# Antibody recognition of a VOC family protein

The target is a protein of the vicinal oxygen chelate (VOC) family from Actinomycetota. Its binding site spans several strands and the adjoining loops, and the binder is an antibody Fv, made of the variable domains of a heavy chain (HC) and a light chain (LC).

Target sequence: MLKIQCITIDCHNPIALAQFWAQALGWKVGDGATDTEAYIEKNLSAANVDGYPDLLFIKTPDAKISKNRVHVDLRPANQLEEVRRLEEIGATQIEIGQSDDSDTTWIVMADPEGNEFCVLKALG

Starting binder: VH: QVQLVQSGAEVKKPGASVKVSCKAFGYTLKYKYTHWVRQAPGQGLEWVGWIFMKDGDTNYAQKFQGRVTMTRDTSISTAYMELSRLRSDDTAVYYCARELEAHVPRYIWGQGTMVTVSS VL: DIQMTQSPSSVSASVGDRVTIACRASESVLNDLNWYQQRPGKAPQLLIYAADNLESGVPSRFSGSGSGTDFTLTINSLQPEDFATYYCQQLFSAPFTFGGGTKLEIK

Structure prediction before any mutation:
């Protein structure tokens, strides 16, 4: 049986991207970050139990050339407040061919390195 | 410059336990494995097990299962290996080796800790 | 368990010689093989990782090659400081077993 140990994000600037995602999620940048690797963890001890894998950021020379086929969906308390906050820390809103406007309730964003993610509608 | 410093030599009687420490200096990322390897006098290297420094998960060679316990204290960048019910054939130098980069098999080694088991 | 067989168990050679050391795995370990140098009374030190990658600070006279089950460490132009024992280790499947070692003696 496999367990998810982490989700690894290949990137150009591990420290900067880790800082963005730590601020986005309210998580902590782990000690020992370098220019080639960093990680973030939910701001709990190593006894974290509820299936939130760490995010690991590893330096790569490779460029992003097309949309990612994996992304996170983030649930906010207030969608537009979180979108504005994310823009202040370096995200941008993007259009990558998501559904038309009739049923779309999520907002697609890119992190500072262009990785796509969604900010979902608040549930109440 | 990463450096691993291990605790000093130990002399134990059969049936006792020993706990060896391995502290990292200049080393900051805990998203790494620490391995323990031993070497009996005049013999080759034998893998004992690993501990993942972030969460404390472990994997022991079958030969040591039930007698070895690996732990860590991330606040002082230190790994521990405890071996119980010692026998004379546990006499060896015990090394720690730690990953330099996540998921890359590059290791730096501690200086070794001699454990002598004699009556 | 994956058995690692090293050959020869010892070799005597002169300064300037080219020496090769073989390591054979009982089943494929892909490229997950490291080479270490151990001087008498010292800890092992990494020479080659992932079959053919030279560790930082290791002289270029050392090289590794191979994949799967057959691996070779080569020392071109042997130097007096290369007197040591050399070990391979597979890192493909736990337990992460070592070869029996090759003692290199300088004539």
């Amino acid at each position: 049986m496999l367990k998810i140990q982490c989700i690894t994000i290949d990137c150009h600037n591990p420290i900067a991207l880790a800082q963005f995602w730590a601020q986005a999620l309210g998580w902590k940048v782990g000690d020992g970050a370098t220019d080639t690797e960093a990680y973030i963890e939910k701001n709990l001890s190593a006894a974290n139990v509820d299936g939130y894998p760490d995010l690991l950021f590893i330096k790569t020379p490779d460029a992003k050339i097309s949309k990612n086929r994996v992304h996170v969906d983030l649930r906010p308390a207030n969608q537009l407040e979180e979108v504005r906050r994310l823009e202040e820390i370096g995200a941008t809103q993007i259009e990558i061919g998501q559904s038309d406007d009739s049923d779309t309730t999520w907002i697609v964003m890119a992190d500072p390195e262009g990785n796509e993610f969604c900010v979902l509608k608040a549930l109440g | 410059q990463v450096q691993l410093v291990q605790s000093g030599a130990e002399v134990k009687k059969p049936g006792a336990s020993v706990k060896v420490s391995c502290k990292a200096f200049g080393y900051t990322l805990k998203y790494k494995y620490t391995h323990w390897v031993r070497q009996a006098p005049g013999q080759g290297l034998e893998w004992v097990g690993w501990i993942f420094m972030k969460d404390g998960d472990t994997n022991y060679a079958q030969k040591f299962q039930g007698r070895v316990t690996m732990t860590r204290d991330t606040s002082i960048s230190t790994a521990y290996m405890e071996l119980s019910r010692l026998r004379s054939d546990d006499t060896a130098v015990y090394y720690c080796a730690r990953e330099l980069e996540a998921h890359v098999p590059r290791y730096i080694w501690g200086q070794g800790t001699m454990v002598t088991v004699s009556s | 368990d994956i058995q690692m067989t090293q050959s020869p168990s010892s070799v005597s050679a002169s300064v300037g010689d080219r020496v090769t050391i073989a390591c054979r795995a009982s089943e494929s370990v892909l490229n997950d093989l490291n080479w270490y140098q151990q001087r008498p009374g010292k800890a092992p030190q990494l020479l080659i990782y992932a079959a053919d990658n030279l560790e930082s600070g290791v002289p270029s006279r050392f090289s590794g090659s191979g994949s799967g089950t057959d691996f070779t460490l080569t020392i071109n132009s042997l130097q007096p400081e290369d007197f040591a024992t050399y070990y391979c280790q597979q890192l493909f499947s736990a337990p992460f077993t070592f070869g029996g070692g090759t003692k290199l003696e300088i004539k």

All structures and binding effects described here are computed predictions, not measurements. Numbering runs sequentially along each chain and follows no antibody scheme. Binder residues carry a chain label, and residues without one belong to the target.

The strands of the site present Glu37, Ala38, Tyr39, Leu56 and Ile58. The loops contribute Lys3, Gln5, Cys6, Asp31 to Thr34, Glu41, Asn43 to Ala47, and Asp54. The surface thus mixes hydrophobic side chains with several acids and a lysine.

The starting model meets this surface with the three heavy-chain complementarity-determining loops. In CDR-H1, HC Leu29 and HC Tyr31 lie against Tyr39, while HC Lys32 pairs with Glu37. In CDR-H2, HC Lys54 pairs with Glu41 and Asp54, and HC Asp57 with Lys3. CDR-H3 reaches Glu37 and Leu56. Each round applies one or more swaps to the baseline, the best design so far.

1. Introduced into this binder, HC Phe52His and HC Leu100Asp are a predicted setback for binding. In the baseline, HC Phe52 of CDR-H2 rests against Gln5, and HC Leu100 of CDR-H3 grazes Glu37. The variant cannot be placed reliably on the target, so its contacts are unknown. Histidine offers a smaller, more polar ring, and aspartate would bring a negative charge near Glu37. Either could be responsible, and neither is kept.

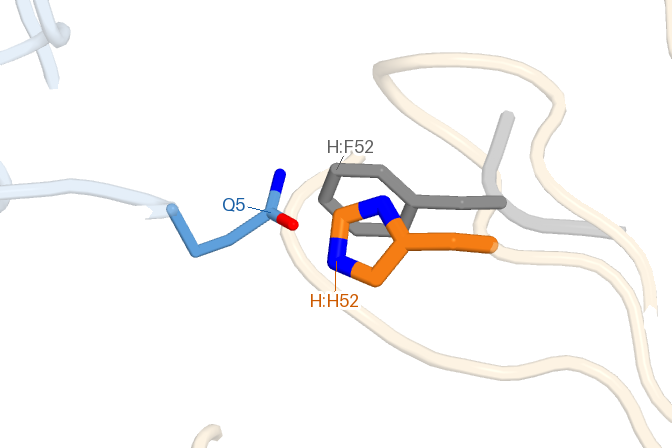
HC Phe52His beside target Gln5, with the old side chain in gray, the new one in orange and the target residue in blue. Only one of the repeated predictions is pictured each time, with dashes for its possible hydrogen bonds; the text follows the consensus of the predictions, so the two can differ.

2. Swap in HC Tyr31Leu and HC Lys54Ile, and the binder ends up far weaker in the prediction. The ring of HC Tyr31 lies against Cys6, Tyr39, Asp54 and Leu56, while HC Lys54 runs along Tyr39 and forms salt bridges with Glu41 and Asp54. No dependable model of the new complex emerges. Leucine lacks the broad aromatic face and isoleucine cannot pair with acids, so the variant probably gives up both packing and charge complementarity. The starting design remains the baseline.

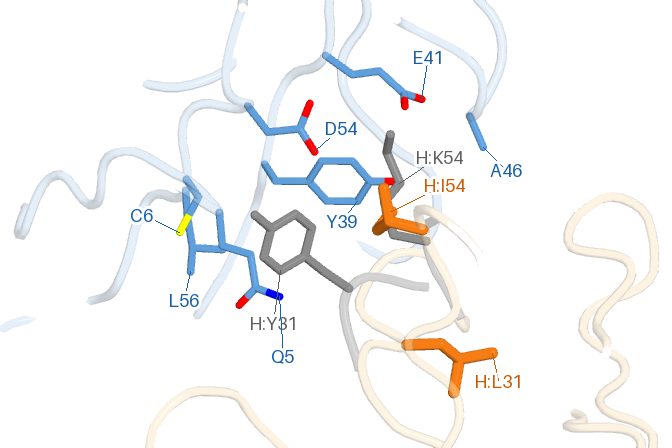
HC Tyr31Leu and HC Lys54Ile, laid onto the earlier design's pose, near target Cys6, Tyr39, Glu41, Asp54 and Leu56.

3. Were the binder to take on HC Thr28Tyr and HC Leu29Arg, the expected result would be a loss of binding. HC Thr28 hydrogen-bonds to the backbone of Gly32, and HC Leu29 fits among Gly32, Glu37 and Tyr39. How the variant would sit is uncertain. Arginine might seem a natural partner for Glu37, but a long, charged side chain may fit poorly where leucine packs, and the tyrosine adds bulk next door. Both swaps are dropped.

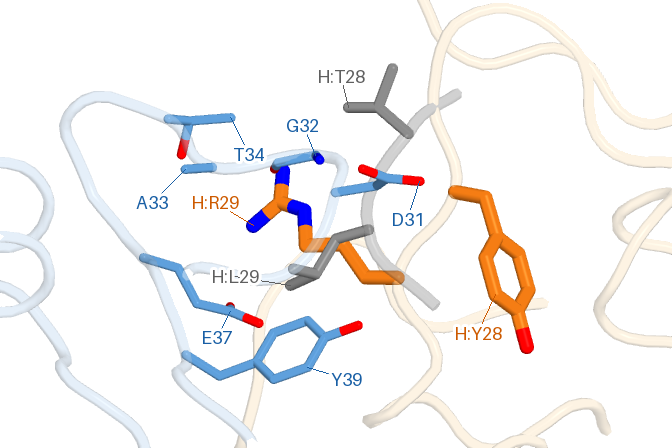
HC Thr28Tyr and HC Leu29Arg beside target Asp31 to Thr34, Glu37 and Tyr39.

4. Next to the baseline, the variant with HC Lys30Ser and HC Tyr31Phe is predicted to bind the target worse. HC Lys30 only brushes Tyr39 and Glu41 at this stage, whereas HC Tyr31 is well engaged in the site. Phenylalanine retains the ring but lacks the hydroxyl, and serine removes a positive charge near an acid. Without a trustworthy structure for the variant, the contacts cannot tell which matters. The baseline stands.

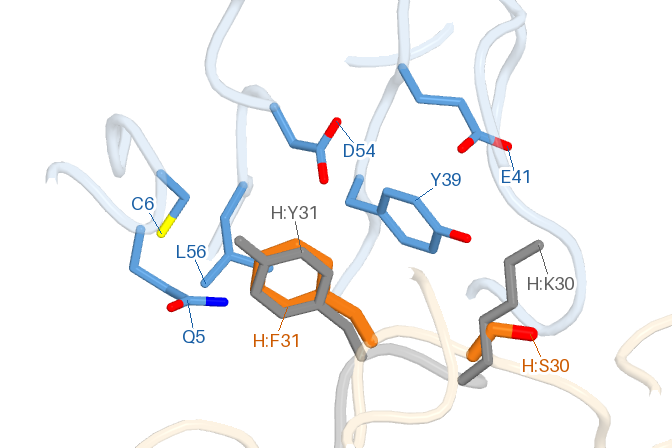
HC Lys30Ser and HC Tyr31Phe with target Gln5, Cys6, Tyr39, Glu41, Asp54 and Leu56.

5. Introduced alone, HC Asp57Trp is a roughly neutral change for predicted binding. The aspartate in CDR-H2 forms a salt bridge with Lys3, and the tryptophan lies against that same lysine. Lysine has a hydrocarbon stem as well as a charged tip, so contact with a large ring may make up for the lost ion pair. With no clear gain, the swap is not adopted.

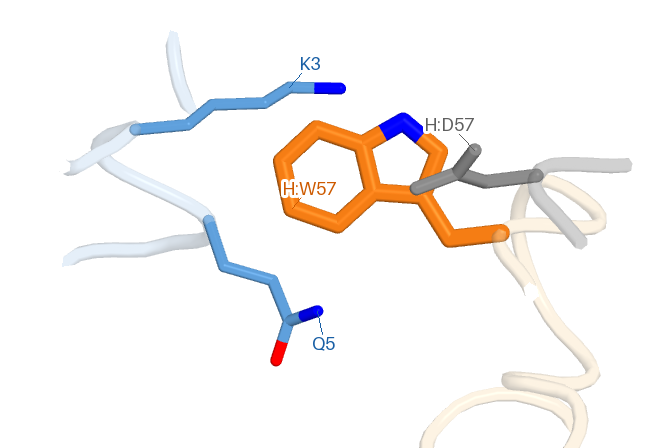
HC Asp57Trp beside target Lys3 and Gln5.

6. Swap in HC Thr28Asn and HC Asp57Glu, and modelled binding ends up much like that of the baseline. Glutamate preserves the salt bridge to Lys3. Asparagine gives up the hydrogen bond to Gly32 and merely skims Asp31 and Gly32. Elsewhere, HC Tyr27 settles against Thr34, and HC Tyr31 loses its contact with Leu56. These small gains and losses may cancel, and the baseline is unchanged.

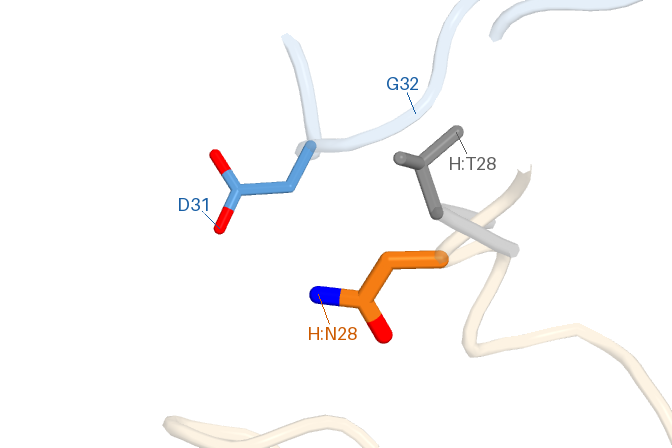
HC Thr28Asn beside target Asp31 and Gly32.

7. When the binder takes on HC Leu29Ile, the result is a predicted improvement in binding. Isoleucine touches the same residues as leucine, namely Gly32, Glu37 and Tyr39, so the contacts alone do not explain the gain. The two side chains are isomers, and branching closer to the backbone may fill the space better or steady CDR-H1. As the only swap in the round, it earns the credit and enters the baseline.

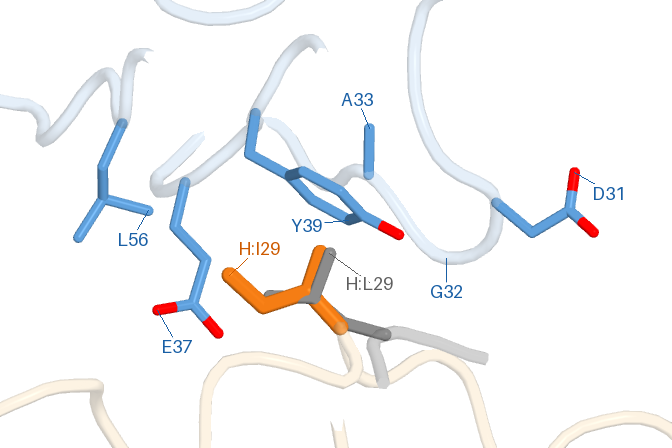
HC Leu29Ile among target residues including Gly32, Glu37 and Tyr39.

8. Next to this new baseline, the variant with HC Tyr27Asp and HC Tyr33Arg is computed to bind far worse. Both positions are in CDR-H1, where HC Tyr27 makes glancing contact with Gly32 and Thr34, and HC Tyr33 hydrogen-bonds to Gln5. The variant has no well-defined placement on the target. The loss is large for such modest contacts, which suggests that one or both rings support the shape of the loop, or that the new charges are poorly accommodated. Both tyrosines stay.

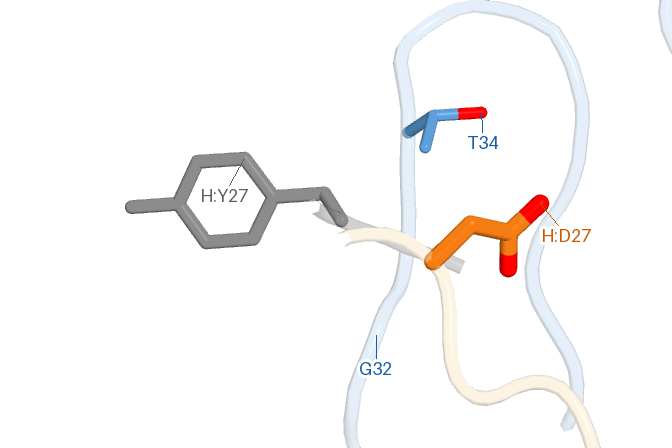
HC Tyr27Asp beside target Gly32 and Thr34.

9. Introduced together, HC Lys54Arg and HC Ala102Val are an improvement for predicted binding. Arginine keeps the contact with Tyr39 and the salt bridge to Asp54, although in this model it lets go of Glu41. It also reaches Ala47 and hydrogen-bonds to the backbone of Asn43, Leu44 and Ala46, a role suited to its broad, donor-rich guanidinium group. In CDR-H3, valine retains alanine's backbone hydrogen bond to Glu37 and adds packing against that residue. Elsewhere, HC Arg72 gains a hydrogen bond to the backbone of Ser45, and HC His103 leaves Leu56. Either swap could account for the gain, and both are carried forward.

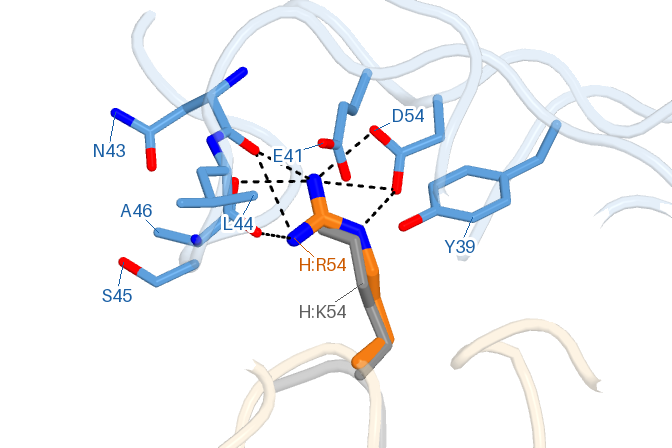
HC Lys54Arg with target Tyr39, Glu41, Asn43 to Ala46, and Asp54.

10. Swap in HC Lys30Pro and HC Glu101Ser, and the design ends up a stronger binder by prediction. By now HC Lys30 forms a salt bridge with Glu41 and a hydrogen bond to the backbone of Leu44, and proline trades these for packing against Tyr39. In CDR-H3, serine is as marginally in contact with Glu37 as the glutamate was. HC Ile29 gains a main-chain hydrogen bond with Gly32, HC Arg54 comes to rest on Ala46, and HC Asp55 bonds to Gln5, while HC Tyr31 loses a hydrogen bond to the Gln5 backbone. Proline may hold CDR-H1 in a favorable shape, and serine may relieve repulsion from Glu37, but their shares cannot be separated. Both join the baseline.

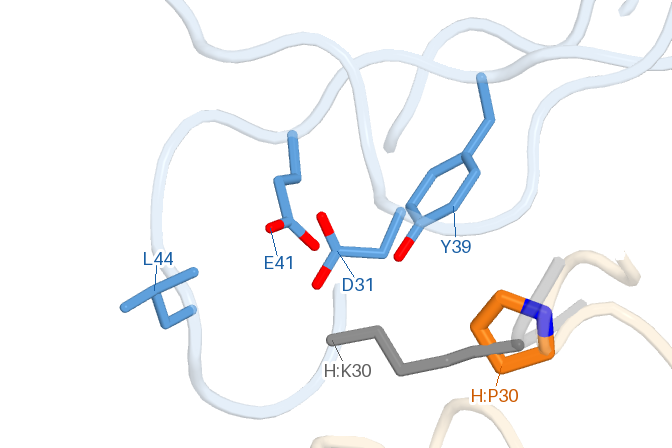
HC Lys30Pro with target Asp31, Tyr39, Glu41 and Leu44.

11. Were the binder to take on HC Lys32His and HC Asp55Trp, the result would be a large loss of predicted binding. HC Lys32 forms a salt bridge with Glu37, whereas the shorter, mostly uncharged histidine finds no lasting partner. HC Asp55 pairs with Lys3, bonds to Gln5 and touches Ala46, and tryptophan exchanges all of this for packing against Asp54. HC Tyr27 also loses its packing on Gly32, HC Ile29 its hydrogen bond there, and HC Arg54 its contact with Ala46. Removing charge pairs from both loops probably loosens the wider interface, and the swaps are discarded.

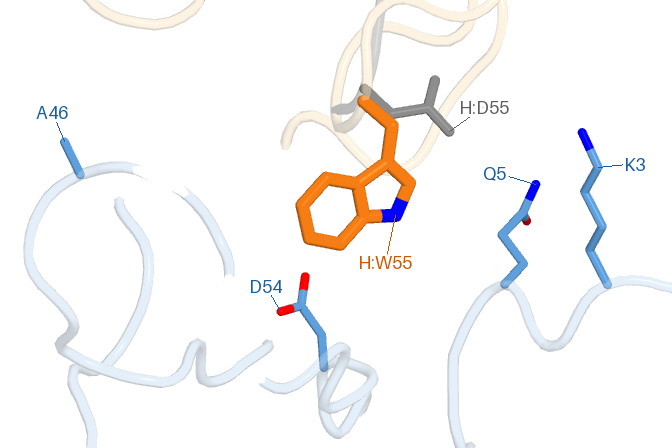
HC Asp55Trp with target Lys3, Gln5, Ala46 and Asp54.

12. Next to the baseline, the variant with HC Thr28Tyr and HC Arg54Lys is expected to bind worse. Tyrosine loses the main-chain hydrogen bond that HC Thr28 makes with Gly32 and only grazes that residue, and the corresponding bond from HC Ile29 goes too. HC Arg54 now pairs with both Glu41 and Asp54. Lysine keeps these salt bridges and the contact with Tyr39, but no longer packs against Glu41, Ala46 or Ala47. HC Asp57 also parts from Lys3. Charge may therefore be only part of what arginine offers, although the tyrosine could equally explain the loss. Neither swap is kept.

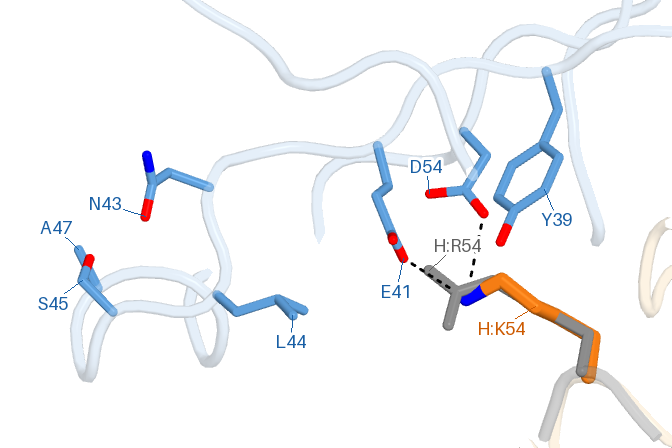
HC Arg54Lys among target residues including Tyr39, Glu41, Ala47 and Asp54.

13. Introduced into CDR-H2, HC Asp55Gly and HC Asp57Thr are a setback for modelled binding. Both aspartates form salt bridges with Lys3, and HC Asp55 also engages Gln5 and Ala46. Neither replacement holds a persistent contact with the target. Since HC Asp57 is replaceable in round 5, the cost may come from losing HC Asp55 or from leaving Lys3 with neither partner. The baseline keeps both acids.

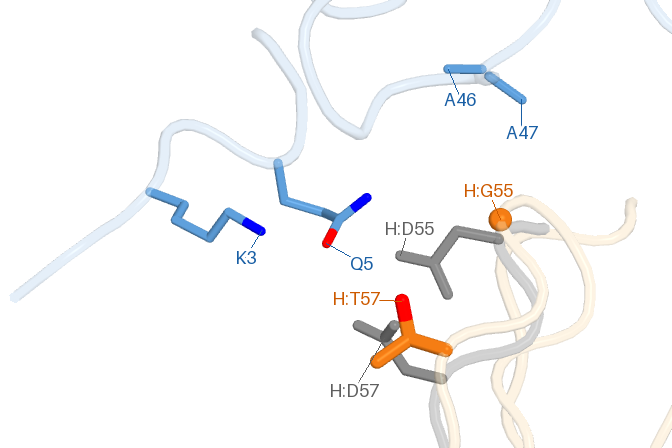
HC Asp55Gly and HC Asp57Thr with target Lys3, Gln5, Ala46 and Ala47.

14. Swap in HC Ile29Thr and HC Arg54Asn, and predicted binding ends up far weaker. HC Ile29 nestles against Gly32, Glu37, Ala38 and Tyr39, and threonine, though similarly branched, is smaller and polar. Asparagine has neither the charge that HC Arg54 presents to Glu41 and Asp54 nor its reach toward Ala46 and Ala47. The variant's position on the target is unresolved, so the loss of these contacts is an inference. The baseline holds.

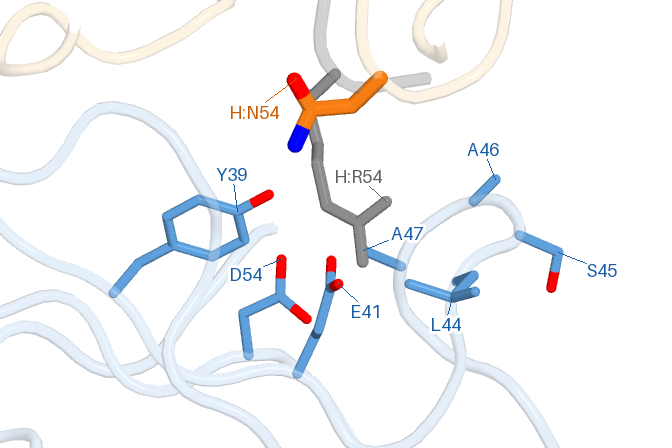
HC Arg54Asn, laid onto the earlier design's pose, near target Tyr39, Glu41, Leu44 to Ala47, and Asp54.

15. Were the binder to take on HC Arg54Tyr alone, the computed result would be a large loss of binding. Tyrosine lies against Ala46 and Asp54, and hydrogen-bonds to Asp54 and to the backbone of Ala46. However, the salt bridges to Glu41 and Asp54 disappear, as does the packing against Tyr39, Glu41 and Ala47, and HC Asp57 separates from Lys3. Neutral hydrogen bonds appear to be a poor substitute for a positive charge beside these acids. Arginine stays.

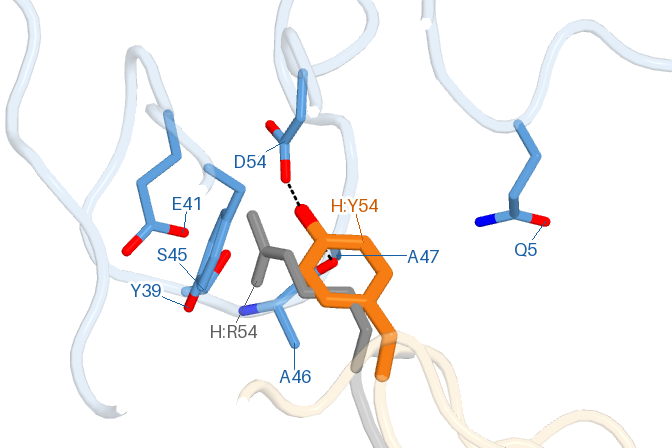
HC Arg54Tyr among target residues including Tyr39, Glu41, Ala46, Ala47 and Asp54.

The best design overall is the baseline established in round 10. It carries HC Leu29Ile, HC Lys30Pro, HC Lys54Arg, HC Glu101Ser and HC Ala102Val, with the LC unchanged. It is predicted to bind far better than the starting design, and its interface is modelled with moderate confidence.

Final binder: VH: QVQLVQSGAEVKKPGASVKVSCKAFGYTIPYKYTHWVRQAPGQGLEWVGWIFMRDGDTNYAQKFQGRVTMTRDTSISTAYMELSRLRSDDTAVYYCARELSVHVPRYIWGQGTMVTVSS VL: DIQMTQSPSSVSASVGDRVTIACRASESVLNDLNWYQQRPGKAPQLLIYAADNLESGVPSRFSGSGSGTDFTLTINSLQPEDFATYYCQQLFSAPFTFGGGTKLEIK

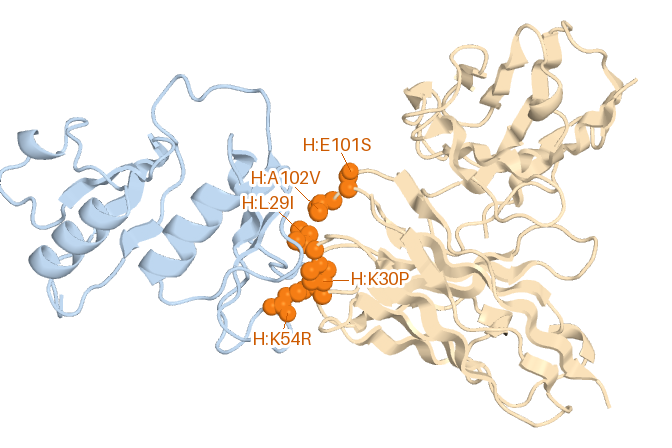
The whole final complex, with the target in pale blue, the binder in pale orange and the side chains that differ from the start as orange spheres.

For this target, the predictions favor an interface carried by CDR-H1 and CDR-H2, with close packing around Tyr39 and matching charges nearby. In CDR-H1 they favor a branched hydrophobic side chain at HC 29, isoleucine over leucine, with the main chain of HC 28 and HC 29 bonded to Gly32. The favored loop also has proline at HC 30 against Tyr39, tyrosine at HC 31 packing in the site and bonding to Asp54, and lysine at HC 32 opposite Glu37. In CDR-H3, a neutral serine at HC 101 accompanies valine at HC 102, which lies against Glu37 and Ile58. Apart from HC 29, these preferences rest on paired swaps.

In CDR-H2, the predictions favor a long, positively charged side chain at HC 54, probably best as arginine, to meet Glu41 and Asp54 and reach Ala46 and Ala47. Aspartate at HC 55 suits Lys3 and Gln5, while HC 57 is more tolerant and accepts glutamate or tryptophan. The changes to avoid are an uncharged residue at HC 54 and, on the evidence of paired swaps, tyrosine at HC 28, a polar or charged residue at HC 29, replacement of the CDR-H1 tyrosines, and removal of the charged partners of Glu37 and Lys3.